# Side-chain changes in a minibinder against a DUF1330 protein

The target was a bacterial DUF1330 domain-containing protein.

Target sequence: MSCYAIGHITVTNPDGYKEYAAQVPALIAAHGGKYLVRGGECTDVEGTMPHQRHVVLEFPTRQSLEGWYHSAEYQQILKIRLANSEGVMTIVDGFDGFDG

Starting binder sequence: GMNLSEEELEKLAERREEEAFENAKDAFLDEFEYDEEEEEEDEDDDDEEKKKKKKEIKKDYNTFKKTFYRAFKNYKKIIKEELKAQQ

Folding the sequences together gives this model.
Amino acid sequence: MSCYAIGHITVTNPDGYKEYAAQVPALIAAHGGKYLVRGGECTDVEGTMPHQRHVVLEFPTRQSLEGWYHSAEYQQILKIRLANSEGVMTIVDGFDGFDG
Amino acid sequence: GMNLSEEELEKLAERREEEAFENAKDAFLDEFEYDEEEEEEDEDDDDEEKKKKKKEIKKDYNTFKKTFYRAFKNYKKIIKEELKAQQ
Repeated sequence: MSCYAIGHITVTNPDGYKEYAAQVPALIAAHGGKYLVRGGECTDVEGTMPHQRHVVLEFPTRQSLEGWYHSAEYQQILKIRLANSEGVMTIVDGFDGFDG
Repeated sequence: GMNLSEEELEKLAERREEEAFENAKDAFLDEFEYDEEEEEEDEDDDDEEKKKKKKEIKKDYNTFKKTFYRAFKNYKKIIKEELKAQQ
């Protein structure tokens, strides 16, 4: 069952954030993940989102997602993201009611 | 039926590597608005700021490739062990 990491991020220092952004796609892919949404243009239709950069990652299982998030390599570069952005991230199980 | 030879395990892992690299590459290139087809057109351009920025993106792409292959090398071993365990 697929599992998703959903992030809502405000980049506070773009130059510092790029150091993180250059490394993270490789780590996501190395744990079987892929981007579905990556900072695309967004429109608030009901209410106002507190953060404007949205990221959705799809992993083949919750185990693979948690393996990525808690890996030593990711935890090291995560410090760069946290120092250069604000926001939240959550892990959500997928819904298999749709043909993938 | 599902006894995979070492050669078949390697080929499956290589296919997974190719797919993972393409997805990761697409995400990297999209973030930096890098267009491989425009690369050869403006190397002798009078715009020094644009030339400098293009060189920085190329350095970041090389870093991305090194990081991917280093990280996937370990995961490739994990993939092969998982496939063996399913036997």

All structures and effects described here were predicted by computation, and none was confirmed by experiment.

## F28R/E31L/F64V

With F28R/E31L/F64V, computed binding went down relative to the starting design, which remained the parent sequence. The variant removed an aromatic ring from each binder helix and an acid from the first. Neither design could be placed reliably on the target, so the contacts offered no explanation.

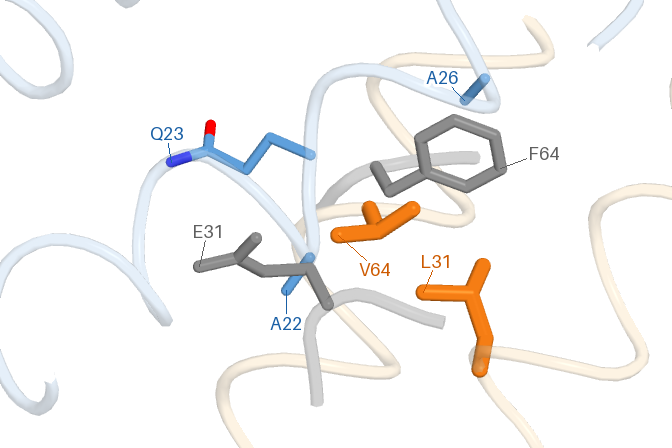
E31L and F64V near target A22, Q23 and A26, with the old binder laid onto the new pose, old side chains in gray, new ones in orange and target residues in blue. Each close-up shows one of several predicted models, with close polar atoms joined by dashes; a bond that most other predictions lack is treated as absent in the text.

## E31D/A71M/F72H

E31D/A71M/F72H left computed binding about the same. Unlike the parent sequence, this variant had a defined placement: binder D31 formed a salt bridge with target R38, while on the second helix M71 lay against target L27 and E73, and H72 against target A30. These plausible contacts brought no net gain, and the changes were dropped.

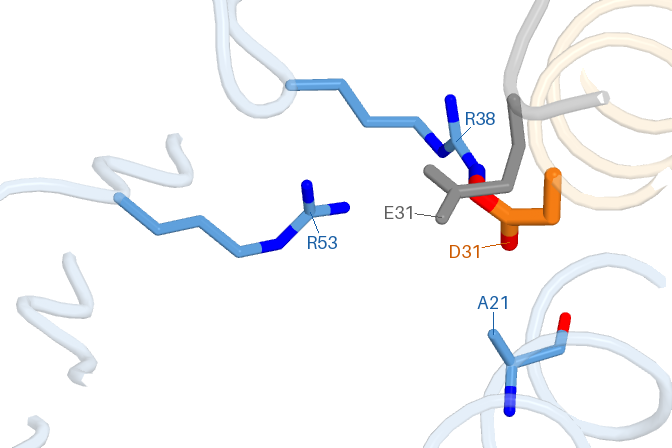
E31D with target A21, R38 and R53.

## A24Y/F68A

Computed binding fell with A24Y/F68A, which added a ring to the binder's first helix and removed one from the second. With no trustworthy binding mode before or after, the loss could not be traced to a contact or to either change. The parent sequence stayed.

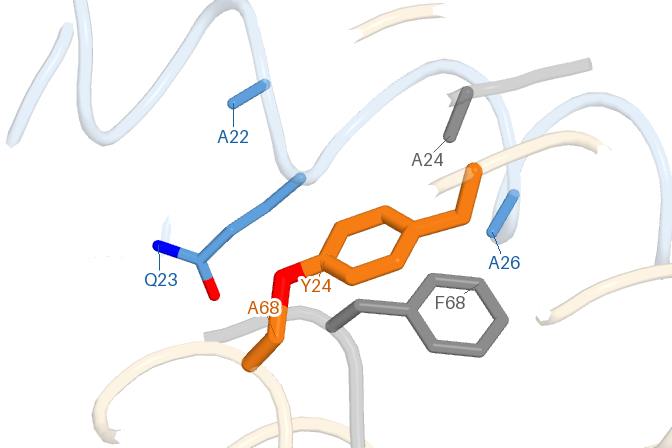
A24Y and F68A near target A22, Q23 and A26, with the old binder superposed on the new pose.

## E17Q

E17Q made no appreciable difference to computed binding and was not kept. It replaced an acid on the binder's first helix with a neutral amide of similar size. Q17 had no persistent contact with the target, consistent with a position outside the interface.

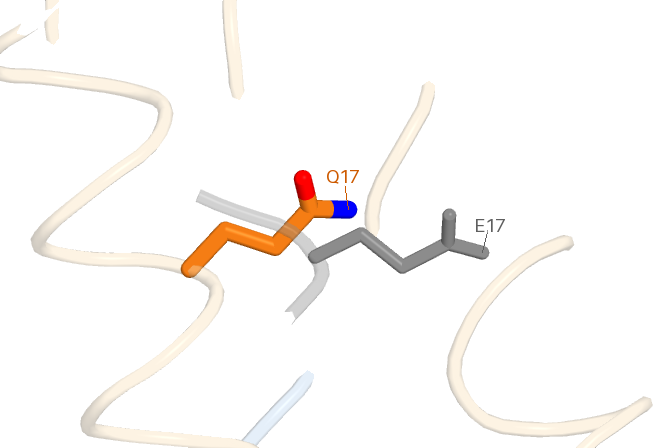
E17Q, with no target residue close enough to be drawn.

## A24R/T67Y

The pair A24R/T67Y sent computed binding down and was discarded. It put a long, positively charged side chain on the binder's first helix and a bulky aromatic on the second. The variant's placement was uncertain, like that of the parent sequence, which left the cause open.

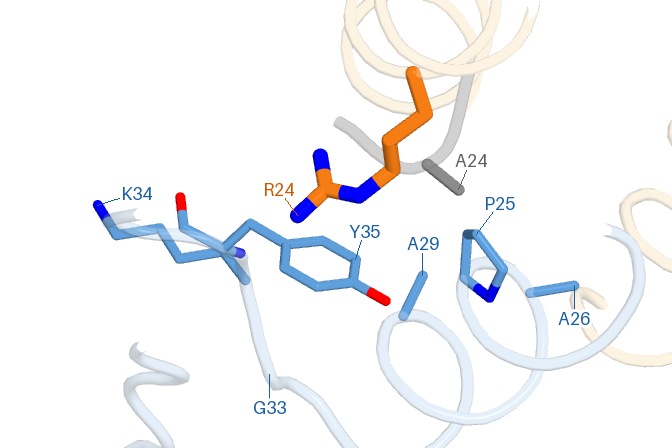
A24R among target P25, A26, A29, K34 and Y35.

## A24Y

On its own, A24Y lowered computed binding and was set aside. The tyrosine was therefore unfavorable even without F68A. There were no dependable contacts to compare, but a shortage of room around binder position 24 would fit both tyrosine variants and the one with arginine.

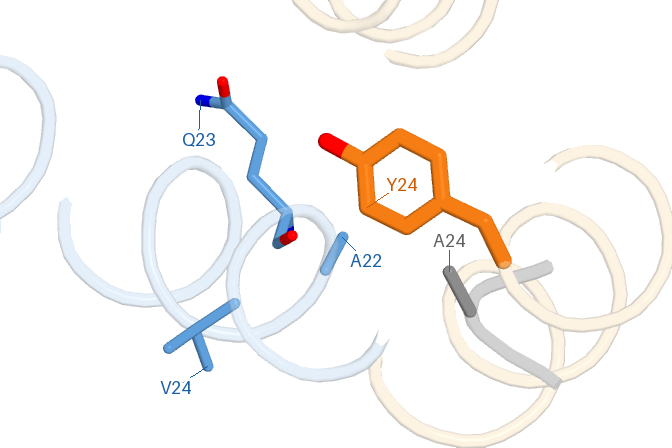
A24Y near target A22, Q23 and V24, with the old binder overlaid on the new pose.

## A20G/I57V/Y75N

Computed binding went up with A20G/I57V/Y75N, and this variant became the parent sequence. Where the starting design had lacked a clear placement, binder G20 on the first helix now grazed target A29, and binder N75 on the second lightly touched target A30 and H31. Binder V57 made no lasting contact. Each change made a side chain smaller, so less bulk may have let the helices settle against the target, although no single change could be given the credit.

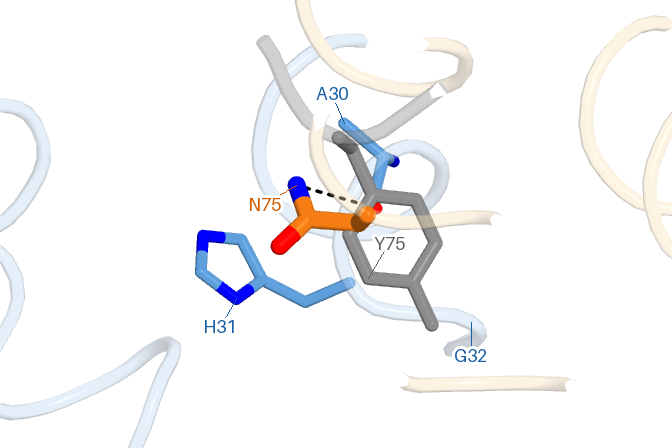
Y75N beside target A30, H31 and G32.

## F68Q/F72K

F68Q/F72K brought computed binding down from that of the new parent sequence and was rejected. On the binder's second helix, F68 had rested on target A29 and F72 had just reached target A30; afterwards the binding mode was uncertain. Alanine side chains offer only a methyl group, so a polar amide and a charged amine were probably poorer partners for this patch than the rings.

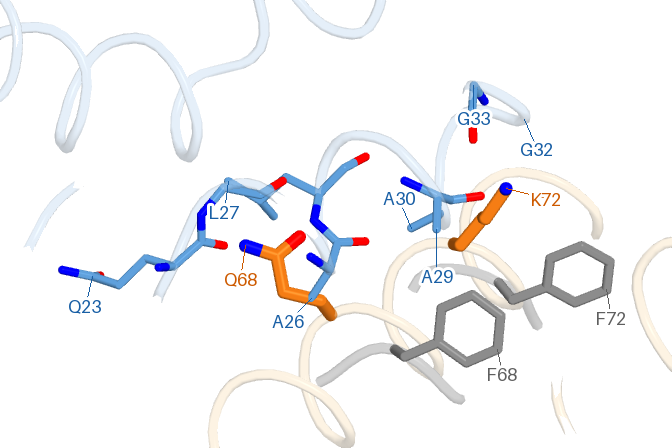
F68Q and F72K near target A26, L27, A29 and A30, with the variant laid onto the earlier design's pose.

## N75E

Computed binding dropped with N75E, so the asparagine stayed. Binder N75 had brushed target A30 and H31, whereas the glutamate variant could not be positioned with confidence. This spot at the end of a target helix may suit a short, neutral amide better, though the change did not separate length from charge.

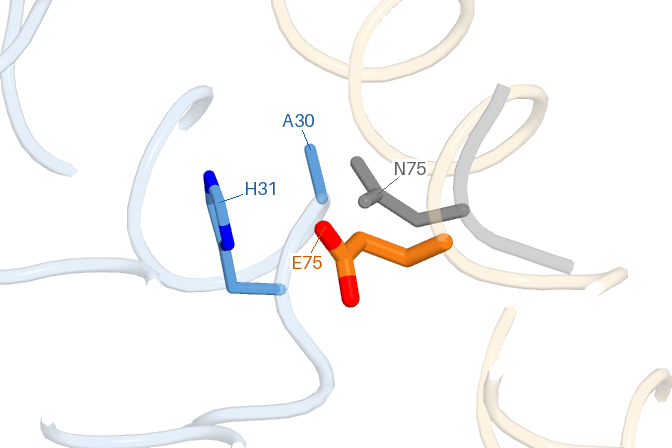
N75E beside target A30 and H31, with the variant superposed on the earlier design's pose.

## E31M

After E31M, computed binding was essentially unchanged. Binder E31, on the first helix, had lain against target A21 and formed salt bridges with target R38 and R53. Methionine kept only the contact with A21. The salt bridges apparently added little net benefit, perhaps because pairing charges also costs them some of their hydration. The parent sequence retained E31.

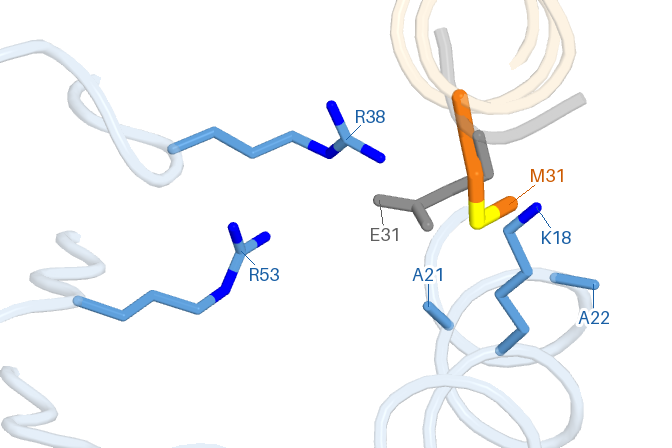
E31M with target K18, A21, A22, R38 and R53.

## F68L

F68L reduced computed binding and was not adopted. The ring of binder F68 had covered target A29, and with leucine the complex lost its well-defined arrangement. Since leucine is also hydrophobic, the position seemed to need something more, such as the reach or flat face of phenylalanine.

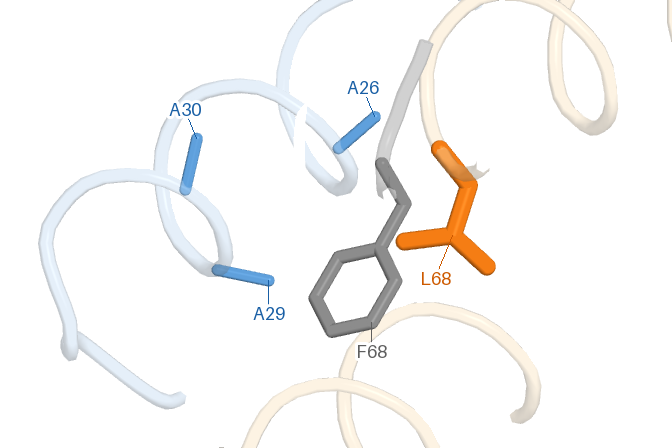
F68L facing target A26, A29 and A30.

## A27L/E31Q/F68A

With A27L/E31Q/F68A, computed binding went down, and the parent sequence stood. Binder A27 had nestled among target P25, Y35 and R38, with a backbone hydrogen bond to R38. Binder E31 had paired with target R38 and R53, and binder F68 had met target A29. The variant had no reliable placement. Leucine may have crowded the site at position 27, but losing the F68 ring could also account for the result.

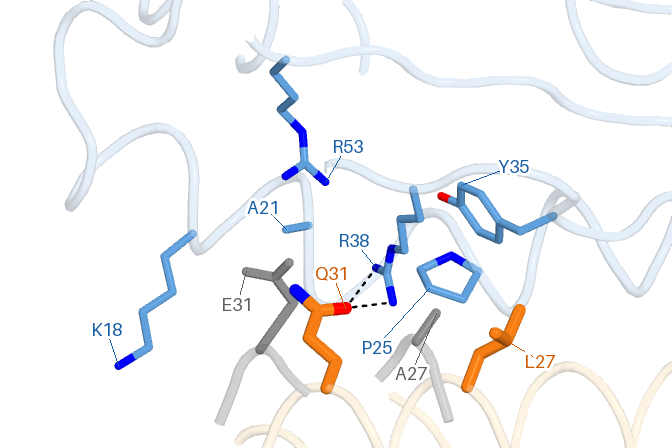
A27L and E31Q with target A21, P25, Y35, R38 and R53.

## F68V

Computed binding declined with F68V, and phenylalanine was retained. Its contact with target A29 again gave way to an uncertain binding mode. Valine is shorter than leucine and less favorable in a helix, and together the two single changes suggested that smaller aliphatic groups could not stand in for this ring.

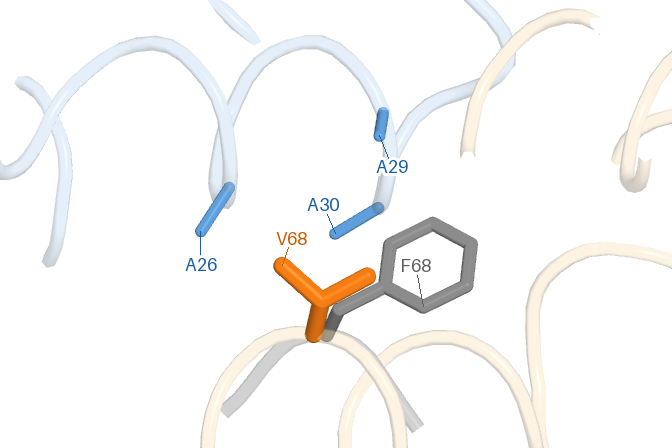
F68V facing target A26, A29 and A30.

## G20L/A24V/F68L

G20L/A24V/F68L drove computed binding sharply down and was discarded. In the parent sequence, binder G20 had skimmed target A29, binder A24 had sat against target P25, and the F68 ring had also met A29. No dependable pose remained. The loss exceeded that from F68L alone, implicating at least one of the first-helix changes. Both added bulk where the binder ran close to the target and may have held the surfaces apart.

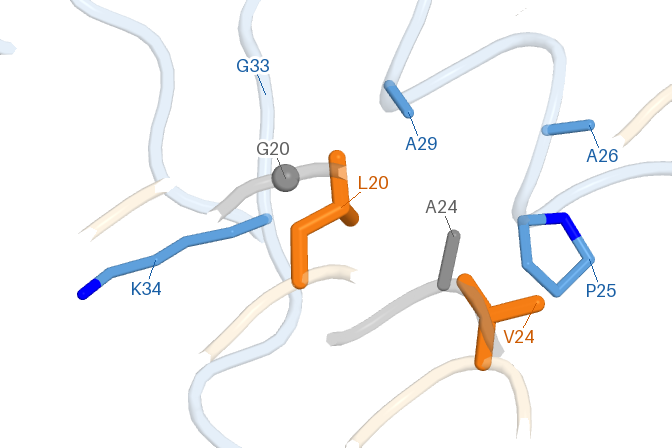
A24V and G20L near target P25, A26, A29, G33 and K34.

## D60L

Computed binding rose by a large margin with D60L, which was carried into the parent sequence. Binder D60, on the second helix, had made no stable contact, whereas leucine packed against target A22. Binder F32 also gained a contact with target A21. The likely explanation was that a nonpolar side chain could cover a methyl group that had nothing to offer a carboxylate, extending the hydrophobic interface along the target helix.

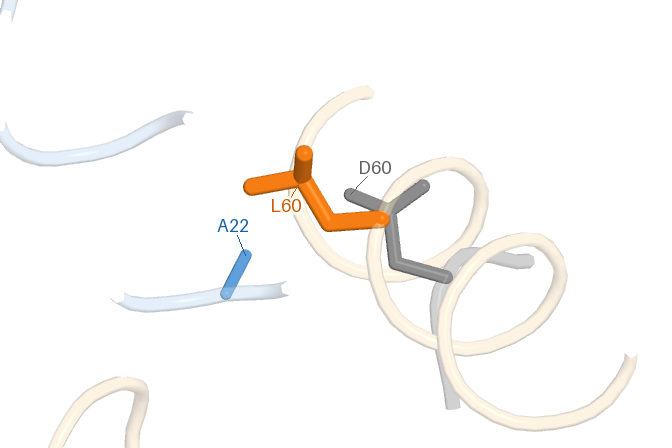
D60L next to target A22.

## A24K/A71W/N74R

A24K/A71W/N74R caused a steep fall in computed binding and was not kept. Binder A24 had contacted target P25, binder A71 had lightly touched target L27, A30 and E73, and binder N74 had hydrogen-bonded to target E73. With larger side chains at all three sites, the placement became unreliable. Crowding at the former alanines was a plausible cause, as was loss of the hydrogen bond, but the variant did not distinguish them.

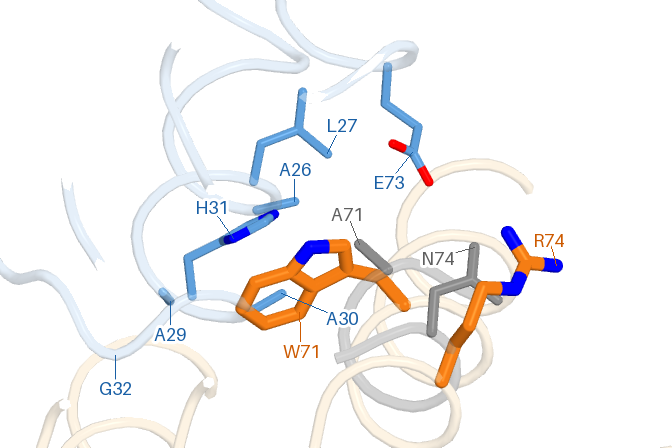
A71W and N74R near target L27, A30, H31 and E73, with the variant overlaid on the earlier design's pose.

## E33G/F64M

E33G/F64M raised computed binding, and both changes entered the parent sequence. Binder position 33, in a loop, had no consistent target contact as either residue. On the second helix, F64 had lain against target P25 and A26; M64 kept the A26 contact and made a backbone hydrogen bond to target Q23. Elsewhere, binder E82 gained a contact with target T61, while binder A27 lost target Y35 and binder F32 lost target A21.

These scattered differences suggested that the binder had shifted a little. The flexible methionine, a freer loop or both could have allowed that, and neither change was tested alone.

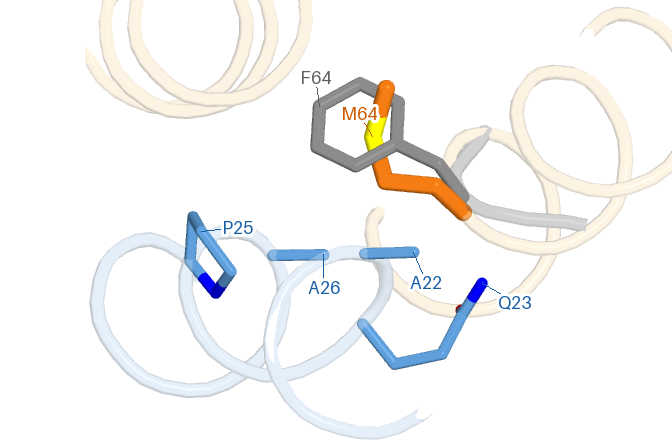
F64M with target A22, Q23, P25 and A26.

## K11A/D26E

Computed binding held roughly steady with K11A/D26E, and the changes were not taken forward. Both positions lay on the binder's first helix, and neither engaged the target consistently before or after, which fitted the lack of effect.

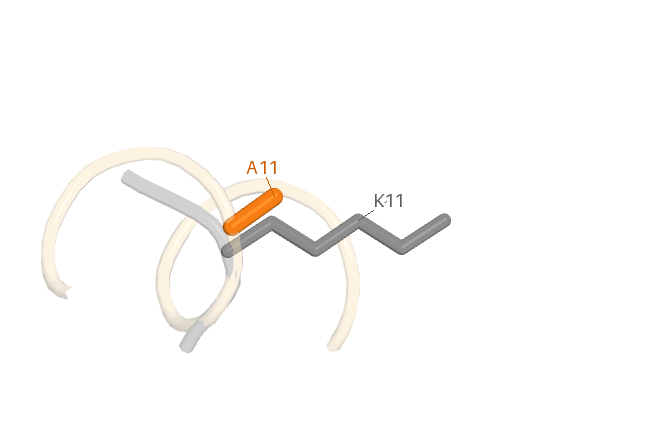
K11A, with no target residue near enough to be shown.

## The final design: A20G/E33G/I57V/D60L/F64M/Y75N

The best design combined A20G/I57V/Y75N, D60L and E33G/F64M. Its computed binding was far above that of the start, and its interface was predicted with confidence.

Final binder sequence: GMNLSEEELEKLAERREEEGFENAKDAFLDEFGYDEEEEEEDEDDDDEEKKKKKKEVKKLYNTMKKTFYRAFKNNKKIIKEELKAQQ

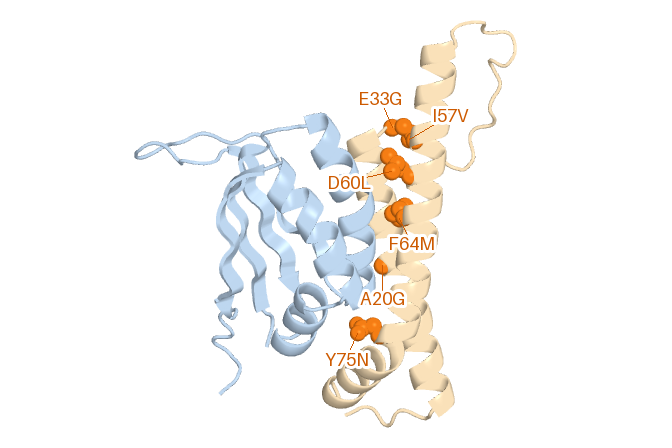
The whole final complex, with the target in pale blue, the binder in pale orange and the side chains that differ from the start as orange spheres.

## What this target wanted from a binder

The predictions favored two helices fitted closely over the target's alanine-rich stretch from A21 to A30. On the binder's first helix, small side chains suited the closest approach, with A24 against target P25 and A26, and A27 against target P25 and R38. Larger nonpolar groups covered the target's alanines: binder F28, F32 and L60 met A22, binder M64 met A26, binder F68 spanned A26, A29 and A30, and binder F72 met A30. Leucine at 60 and phenylalanine at 68 had the clearest support from single changes.

Polar contacts bordered this core. Binder D30 and E31 formed salt bridges with target R38, as did binder R70 with target E73, although position 31 had also tolerated methionine. Target Q23 made backbone hydrogen bonds with binder L60 and M64, hydrogen-bonded to binder T67 and touched binder T63. Binder N75, favored over glutamate, hydrogen-bonded to target H31, and binder E82 to target T61. Most of these polar contacts were never tested individually.

The predictions argued against replacing the F68 ring with smaller or polar groups, placing an acid at binder position 60 or 75, and enlarging binder A24. Added bulk at binder positions 20 and 27, and tryptophan at 71, also accompanied lower computed binding, but only alongside other changes, so those cautions were less certain.